Researcher: The target is a bacterial addiction module toxin of the HicA family.

Target, numbered sequentially along the chain shown: MHKLKPLKPEKIVGALKKLGFTLVRQSGSHAVYRHSDGRWTTVSIHKGKDVSKGVLRKILKDVGLNMEGFKKYL

Starting nanobody, numbered the same way: QVQLQESGGGLVQAGGSLRLTCALSERISSLFGVGWFRQPPGKEREFVASLRVRDDSTHYTDSVKGRFTISRDNAENTLYLQMNSLKTEDTAVYYCAARRLDENLGEGYHGYWGQGTQVTVSS

Predicted structure:
Amino acid sequence: MHKLKPLKPEKIVGALKKLGFTLVRQSGSHAVYRHSDGRWTTVSIHKGKDVSKGVLRKILKDVGLNMEGFKKYL
Amino acid sequence: QVQLQESGGGLVQAGGSLRLTCALSERISSLFGVGWFRQPPGKEREFVASLRVRDDSTHYTDSVKGRFTISRDNAENTLYLQMNSLKTEDTAVYYCAARRLDENLGEGYHGYWGQGTQVTVSS
Repeated sequence: MHKLKPLKPEKIVGALKKLGFTLVRQSGSHAVYRHSDGRWTTVSIHKGKDVSKGVLRKILKDVGLNMEGFKKYL
Repeated sequence: QVQLQESGGGLVQAGGSLRLTCALSERISSLFGVGWFRQPPGKEREFVASLRVRDDSTHYTDSVKGRFTISRDNAENTLYLQMNSLKTEDTAVYYCAARRLDENLGEGYHGYWGQGTQVTVSS
């Protein structure tokens, strides 16, 4: 029984950096993060807003993690 | 296990084109991702291009954008790298790669690599 919680963009970015992803492009509110193994994802940064559960699920799919694995880096 | 075999490398003049081909031992649609990497002389292997199987989206390293195109042919079970406007800096051994998720880890991936094909760009 695992519960998804909304997260601020900076928490997601922090976890991505711990996983080895680095910022490779930013255009407005959209930042592209890439791992040296070829994985990448886009994080939308909207001031004062949590990342929606749907967007979080997309990010996890992009990087090949489930929520349990991702939580280890929060 | 996923087996990968690259072909199409060779010697080409700067400004020329090559098309690399990668034959895979299993269907690309069953993988998490596929991509191309290269190892320039005396350097570590580096990322070139990747294709995310879920949605066919692509991502390229900056130095090859607009010149290289990754694509696939599901009927032929083949991954391609079209390389245009080649530069001497593109000289490297090129590797095809595939990635599958490990259901037991919840993080990470298992990568599979081809043997590599030499691309040499002369000035």

All structures and binding effects here are computed rather than measured, so each one is a prediction. The first trial is Y109M, in CDR3. How does it compare with the starting design, our first reference?

Modeller: The edit is predicted to be strongly harmful, so the reference stays as it is. The binder's Tyr109 rests against the target's Asp37, and with Met109 the model finds no placement it can trust. That single contact doesn't explain so large a drop.

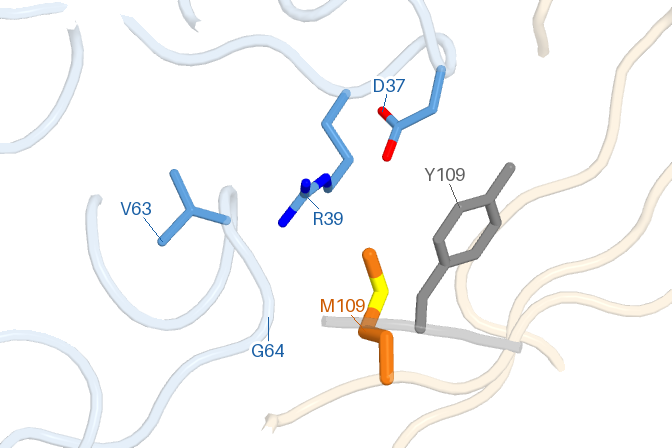
Y109M in close-up, with the old side chain in gray, the new one in orange, and the target's Asp37, Arg39, Val63 and Gly64 in blue. Throughout, dashed lines are the polar contacts of just the one model drawn; some don't hold up in repeat predictions, and the text doesn't count them.

Researcher: Next is H59L, in CDR2. What does leucine do there?

Modeller: The modelled interaction gets much stronger, and H59L is carried forward into the reference. His59 hydrogen-bonds to the target's Arg34 and lies against Arg34 and Trp40. Leu59 gives up that bond but keeps both neighbours and adds Val32. A likely reason is that a greasy side chain suits the valine and tryptophan. Elsewhere, the binder's Phe32 now reaches the target's Val63, and the backbone of Tyr60 hydrogen-bonds to Arg25.

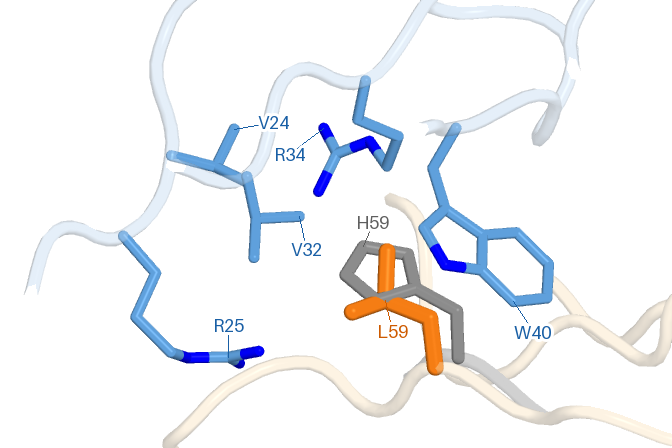
H59L beside the target's Val24, Arg25, Val32, Arg34 and Trp40.

Researcher: Now a double trial: L59M in CDR2 with Y109I in CDR3. Where does it land?

Modeller: The pair is computed to be about neutral, and the reference is kept. Met59 still touches the target's Arg34 and Trp40 but loses Val32. In the reference, Tyr109 contacts Arg39 and Gly64, and its side chain hydrogen-bonds to Arg39 and to the backbone of Val63 and Gly64; Ile109 keeps only the contact with Arg39. The binder's Ser50 gains Gly38, while Phe32 loses Val63 and Tyr60 loses its bond to Arg25. The contacts don't show why this balances out.

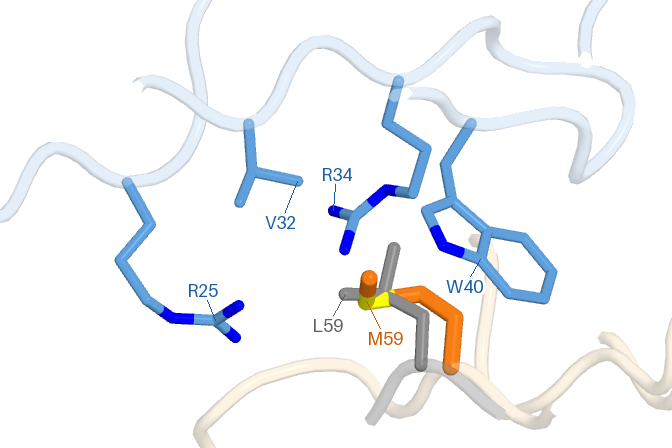
L59M beside the target's Arg25, Val32, Arg34 and Trp40.

Researcher: Take F32Y alone, in CDR1. It adds just a hydroxyl to the ring. What follows?

Modeller: The modelled interface deteriorates sharply, so Phe32 stays. It sits against the target's Arg39, Val63 and Gly64. Tyr32 keeps Arg39, swaps the other two for Asp62, and its side chain hydrogen-bonds to the backbone of Lys61 and Asp62. Perhaps the polar hydroxyl costs more in this spot than its new bonds return.

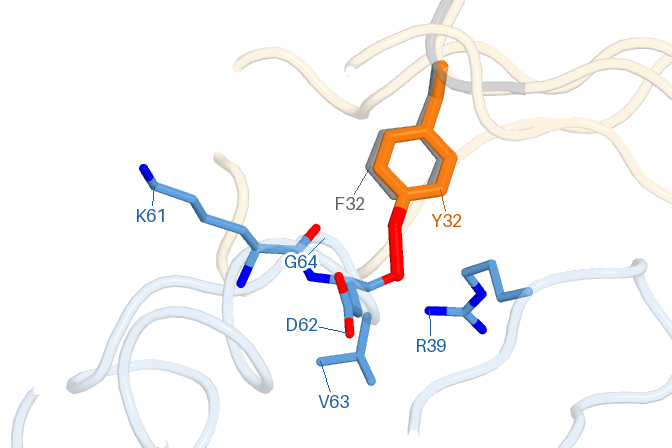
F32Y beside the target's Arg39, Lys61, Asp62, Val63 and Gly64.

Researcher: Two arginines change next: R52Y in CDR2 and R99M in CDR3. What is the effect?

Modeller: It is strongly negative in prediction, and neither edit is kept. Arg52 forms a salt bridge with the target's Asp62, touches Asp62 and Trp40, and its side chain hydrogen-bonds to Trp40's backbone. Arg99 pairs with Asp37, though it also lies near the like-charged Arg39. The model can't place the edited binder with confidence. Losing two positive charges that face acidic residues may be the cause, but the trial can't divide the blame.

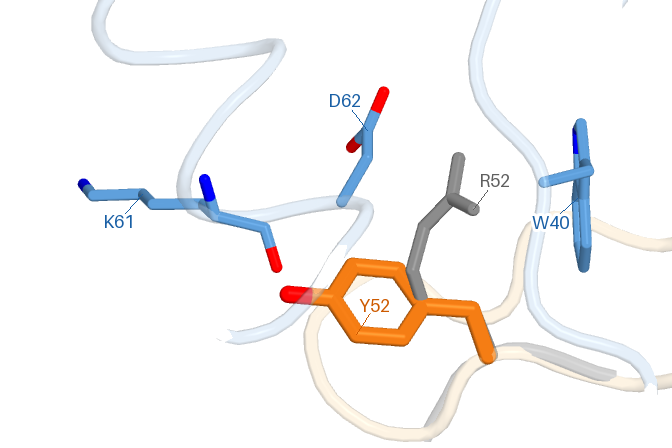
R52Y, laid onto the earlier design's pose, beside the target's Trp40, Lys61 and Asp62.

Researcher: And S50I with S57Y, both in CDR2?

Modeller: Together they are computed to be highly unfavorable, and the reference doesn't move. Ser50's side chain hydrogen-bonds to the backbone of the target's Gly38 and also meets Trp40, which Ser57 touches too. No reliable pose emerges for the pair. Isoleucine's side chain can't make the hydrogen bond, which may contribute, but the edits aren't separated.

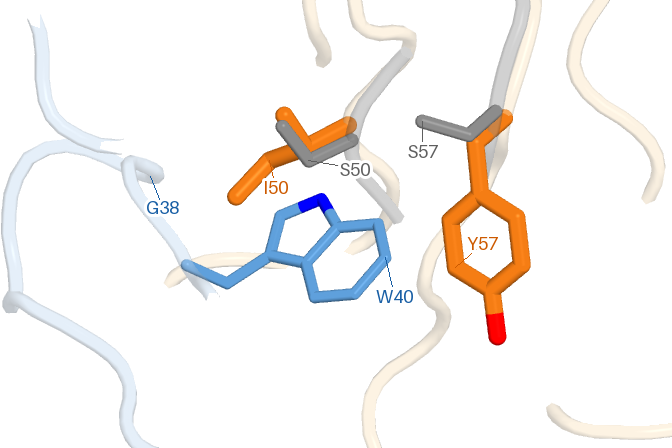
S50I and S57Y beside the target's Gly38 and Trp40.

Researcher: What if R99L and Y109M, both in CDR3, go in together?

Modeller: The modelled interface improves, and both edits join H59L in the reference. Leu99 gives up the salt bridge with the target's Asp37 but still touches Asp37 and now Arg39. Met109 keeps only Arg39, without Tyr109's hydrogen bonds. The binder's Phe37 also gains Ser36. One plausible gain is that position 99 no longer puts a positive charge near Arg39. Y109M was harmful by itself in the starting design, so its effect appears to depend on its surroundings, and neither edit can claim the credit alone.

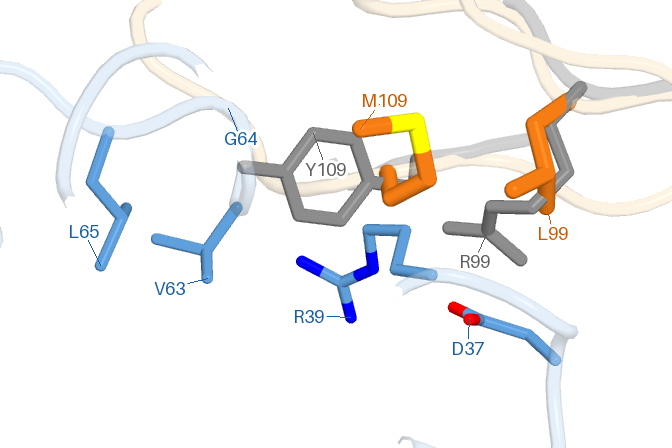
R99L and Y109M beside the target's Asp37, Arg39, Val63, Gly64 and Leu65.

Researcher: R52V now tests CDR2's Arg52 on its own. What happens?

Modeller: This edit is predicted to be very harmful, and Arg52 remains. With valine, the model no longer settles on a dependable pose. The salt bridge to the target's Asp62 and the hydrogen bond to Trp40's backbone both need a polar side chain, and valine has none. Here the effect belongs to position 52 alone.

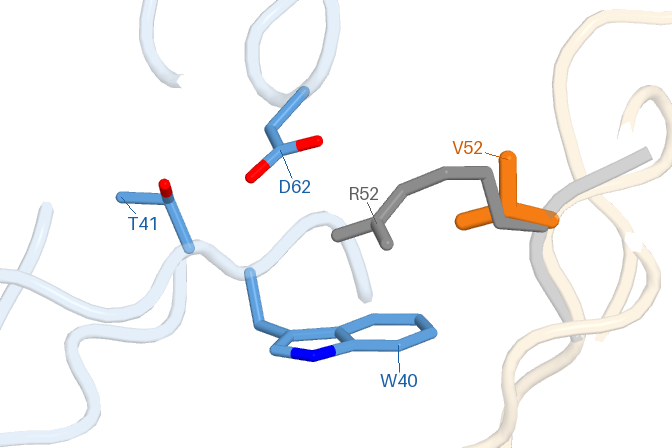
R52V, laid onto the earlier design's pose, beside the target's Trp40, Thr41 and Asp62.

Researcher: How about F32Y in CDR1 with L59V in CDR2?

Modeller: The modelled interaction gets far weaker, so both are dropped. Phe32 now touches the target's Arg39, Asp62, Val63 and Gly64, while Leu59 covers Val32, Arg34 and Trp40. The edited pair yields no trustworthy pose. F32Y was already harmful alone, so it may account for much of this; what L59V adds is unknown.

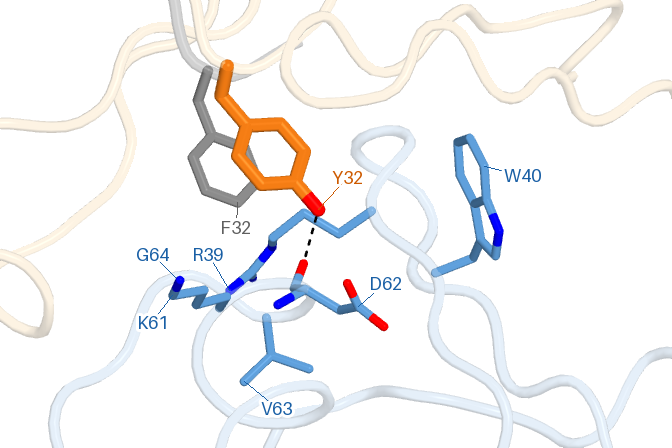
F32Y beside the target's Arg39, Trp40, Lys61, Asp62, Val63 and Gly64.

Researcher: Then R52Y with S57M, both in CDR2?

Modeller: A large negative effect is predicted, and the reference stands. Arg52 loses its charge, and with it the salt bridge to the target's Asp62, which is a reasonable suspect. Ser57 only touches Trp40, and the model can't say confidently where Met57 would go. Its share remains open.

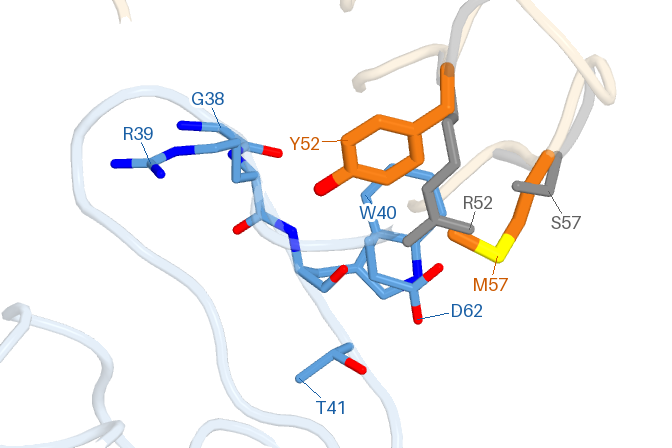
R52Y and S57M, laid onto the earlier design's pose, beside the target's Gly38, Arg39, Trp40, Thr41 and Asp62.

Researcher: R52N in CDR2, with M109Y restoring the original CDR3 tyrosine. Does that work?

Modeller: It is computed to be strongly unfavorable, and neither edit is adopted. Asparagine is polar but uncharged, so it can't replace Arg52's salt bridge with the target's Asp62. Met109 lies against Arg39, and no confident position is found for Tyr109. The trial doesn't isolate either edit.

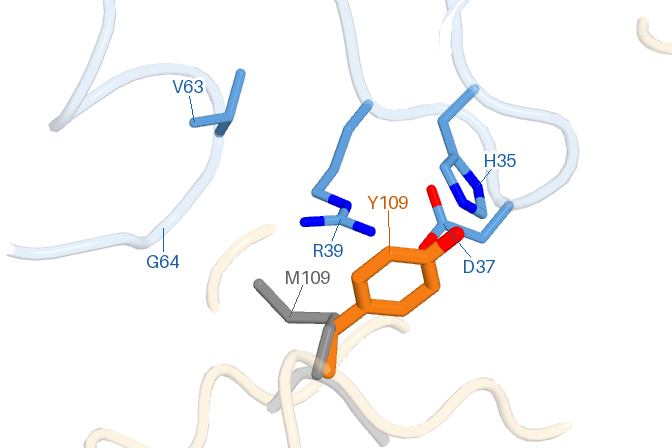
M109Y, laid onto the earlier design's pose, beside the target's His35, Asp37, Arg39, Val63 and Gly64.

Researcher: Now S50D in CDR2 and L101W in CDR3. What is the prediction?

Modeller: The modelled interface deteriorates badly, leaving the reference unchanged. Ser50 touches the target's Gly38 and its side chain hydrogen-bonds to that residue's backbone; Leu101 rests on Gly64. The model loses its grip on the pose once both change. One edit adds a negative charge and the other a much larger ring system, but the contacts don't show which matters.

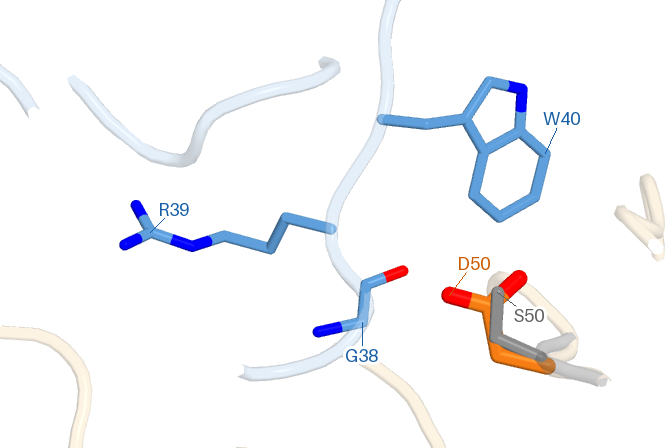
S50D, laid onto the earlier design's pose, beside the target's Gly38, Arg39 and Trp40.

Researcher: Two glutamates in CDR2, R54E and L59E?

Modeller: They are predicted to be very harmful together, and both are set aside. Arg54 forms a salt bridge with the target's Asp62, whereas glutamate would bring like charge to it, a probable drawback. Leu59 lies on Val32, Arg34 and Trp40. With both glutamates the pose is unreliable, and the two effects can't be told apart.

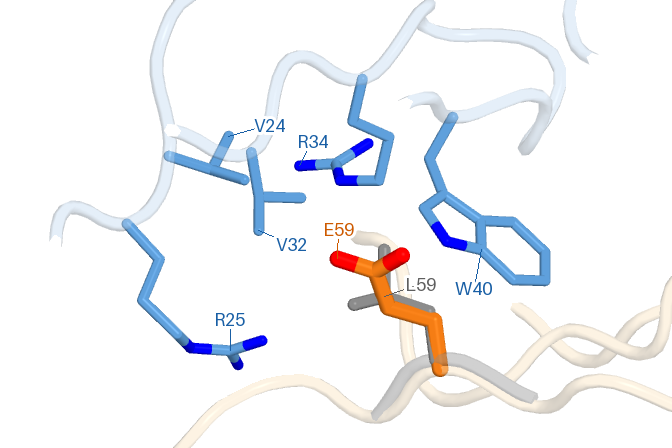
L59E, laid onto the earlier design's pose, beside the target's Val24, Arg25, Val32, Arg34 and Trp40.

Researcher: Next, G33Y in CDR1 with S57D in CDR2. Gly33 has no side chain to offer. What changes?

Modeller: The modelled interaction gets stronger, and both edits enter the reference. Gly33 has no steady contact with the target; Tyr33 meets Arg39, Trp40 and Asp62, and its side chain hydrogen-bonds to the backbone of Trp40 and Asp62. Asp57 keeps Ser57's contact with Trp40. There are costs: the binder's Arg54 comes near the like-charged Lys58, Phe32 loses Asp62, and Phe37 loses Ser36 and Asp37. Tyr33's new contacts probably help, but S57D came along, so the credit is shared.

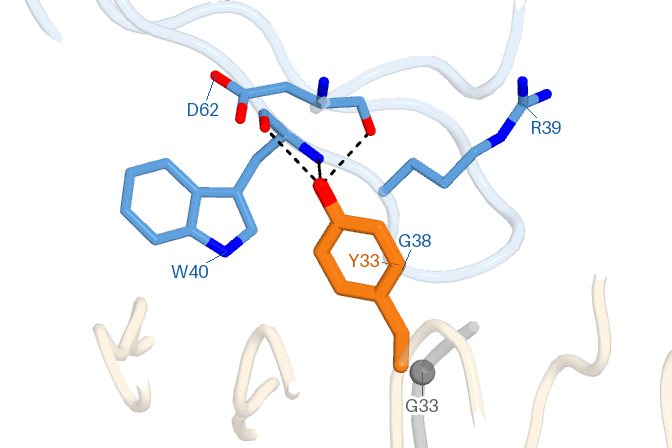
G33Y beside the target's Gly38, Arg39, Trp40 and Asp62.

Researcher: And R52Q with L59F, again in CDR2?

Modeller: The predicted effect is strongly negative, and the reference holds. Arg52 still pairs with the target's Asp62, despite sitting near Lys58. Glutamine is neutral and can't form that salt bridge, which may explain part of the loss. Phe59 stays hydrophobic but is bulkier than leucine; with no dependable pose, its own effect is unclear.

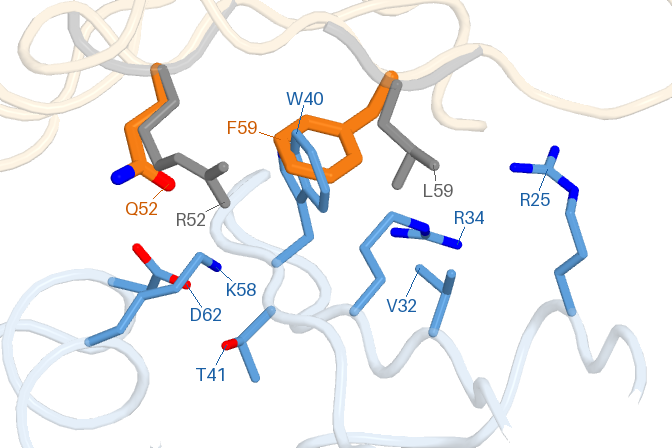
R52Q and L59F, laid onto the earlier design's pose, beside the target's Arg25, Val32, Arg34, Trp40, Thr41, Lys58 and Asp62.

Researcher: F32Y in CDR1 with L59H, which brings back the starting histidine in CDR2?

Modeller: The modelled interface gets worse, plainly though not drastically, so neither edit is kept. Tyr32 still touches the target's Arg39, Val63 and Gly64, and its side chain hydrogen-bonds to the backbone of Lys61, Asp62, Val63 and Gly64. His59 regains its bond to Arg34 but loses Val32. The binder's Phe37 and Phe47 also gain Asp37 and Gly38. Extra hydrogen bonds evidently don't guarantee a better prediction; losing greasy contact at Val32 may matter more.

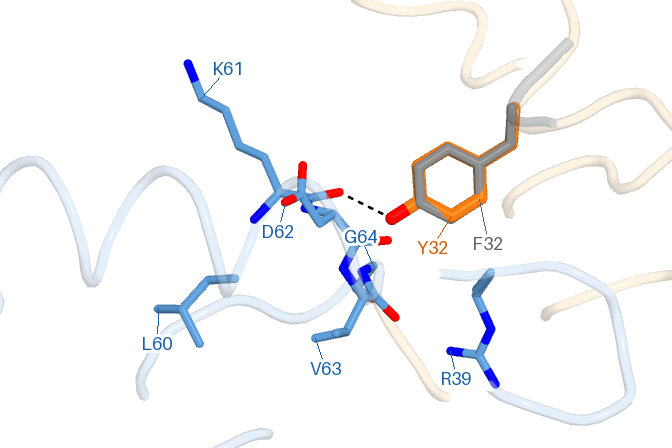
F32Y beside the target's Arg39, Leu60, Lys61, Asp62, Val63 and Gly64.

Researcher: Which design comes out best?

Modeller: It is the reference formed by G33Y with S57D, which also carries H59L, R99L and Y109M. Its interaction is predicted to be much stronger than the starting design's.

Best design: QVQLQESGGGLVQAGGSLRLTCALSERISSLFYVGWFRQPPGKEREFVASLRVRDDDTLYTDSVKGRFTISRDNAENTLYLQMNSLKTEDTAVYYCAALRLDENLGEGMHGYWGQGTQVTVSS

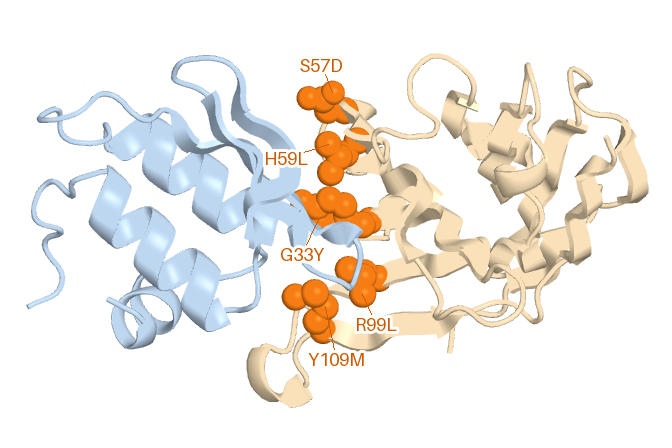
The whole final complex, with the target in pale blue, the binder in pale orange, and the side chains that differ from the start as orange spheres.

Researcher: So what does this target want from a binder?

Modeller: The predictions favor a positive charge at binder position 52, facing the target's Asp62 and Trp40. Valine alone was very harmful there, and tyrosine, asparagine and glutamine all appeared in unfavorable pairs. Arg54 also pairs with Asp62, and its one replacement, glutamate, did badly alongside another edit.

At position 32, keep phenylalanine against Arg39, Val63 and Gly64; tyrosine is harmful even alone. At 59, leucine clearly beats histidine in the starting design and suits Val32 and Trp40. Methionine came in a neutral pair, while valine, phenylalanine and glutamate came only in poor ones, so their own effects are uncertain.

Small, polar Ser50 looks worth keeping beside Gly38, and Leu101 beside Gly64, though neither was tested alone. Tyr33 with Asp57, and Leu99 with Met109, are favored as pairs. Met109 is no safe choice by itself, since it was harmful in the starting design.

Above all, avoid giving up the charge at 52, adding a hydroxyl at 32, or judging an edit by its hydrogen bonds alone.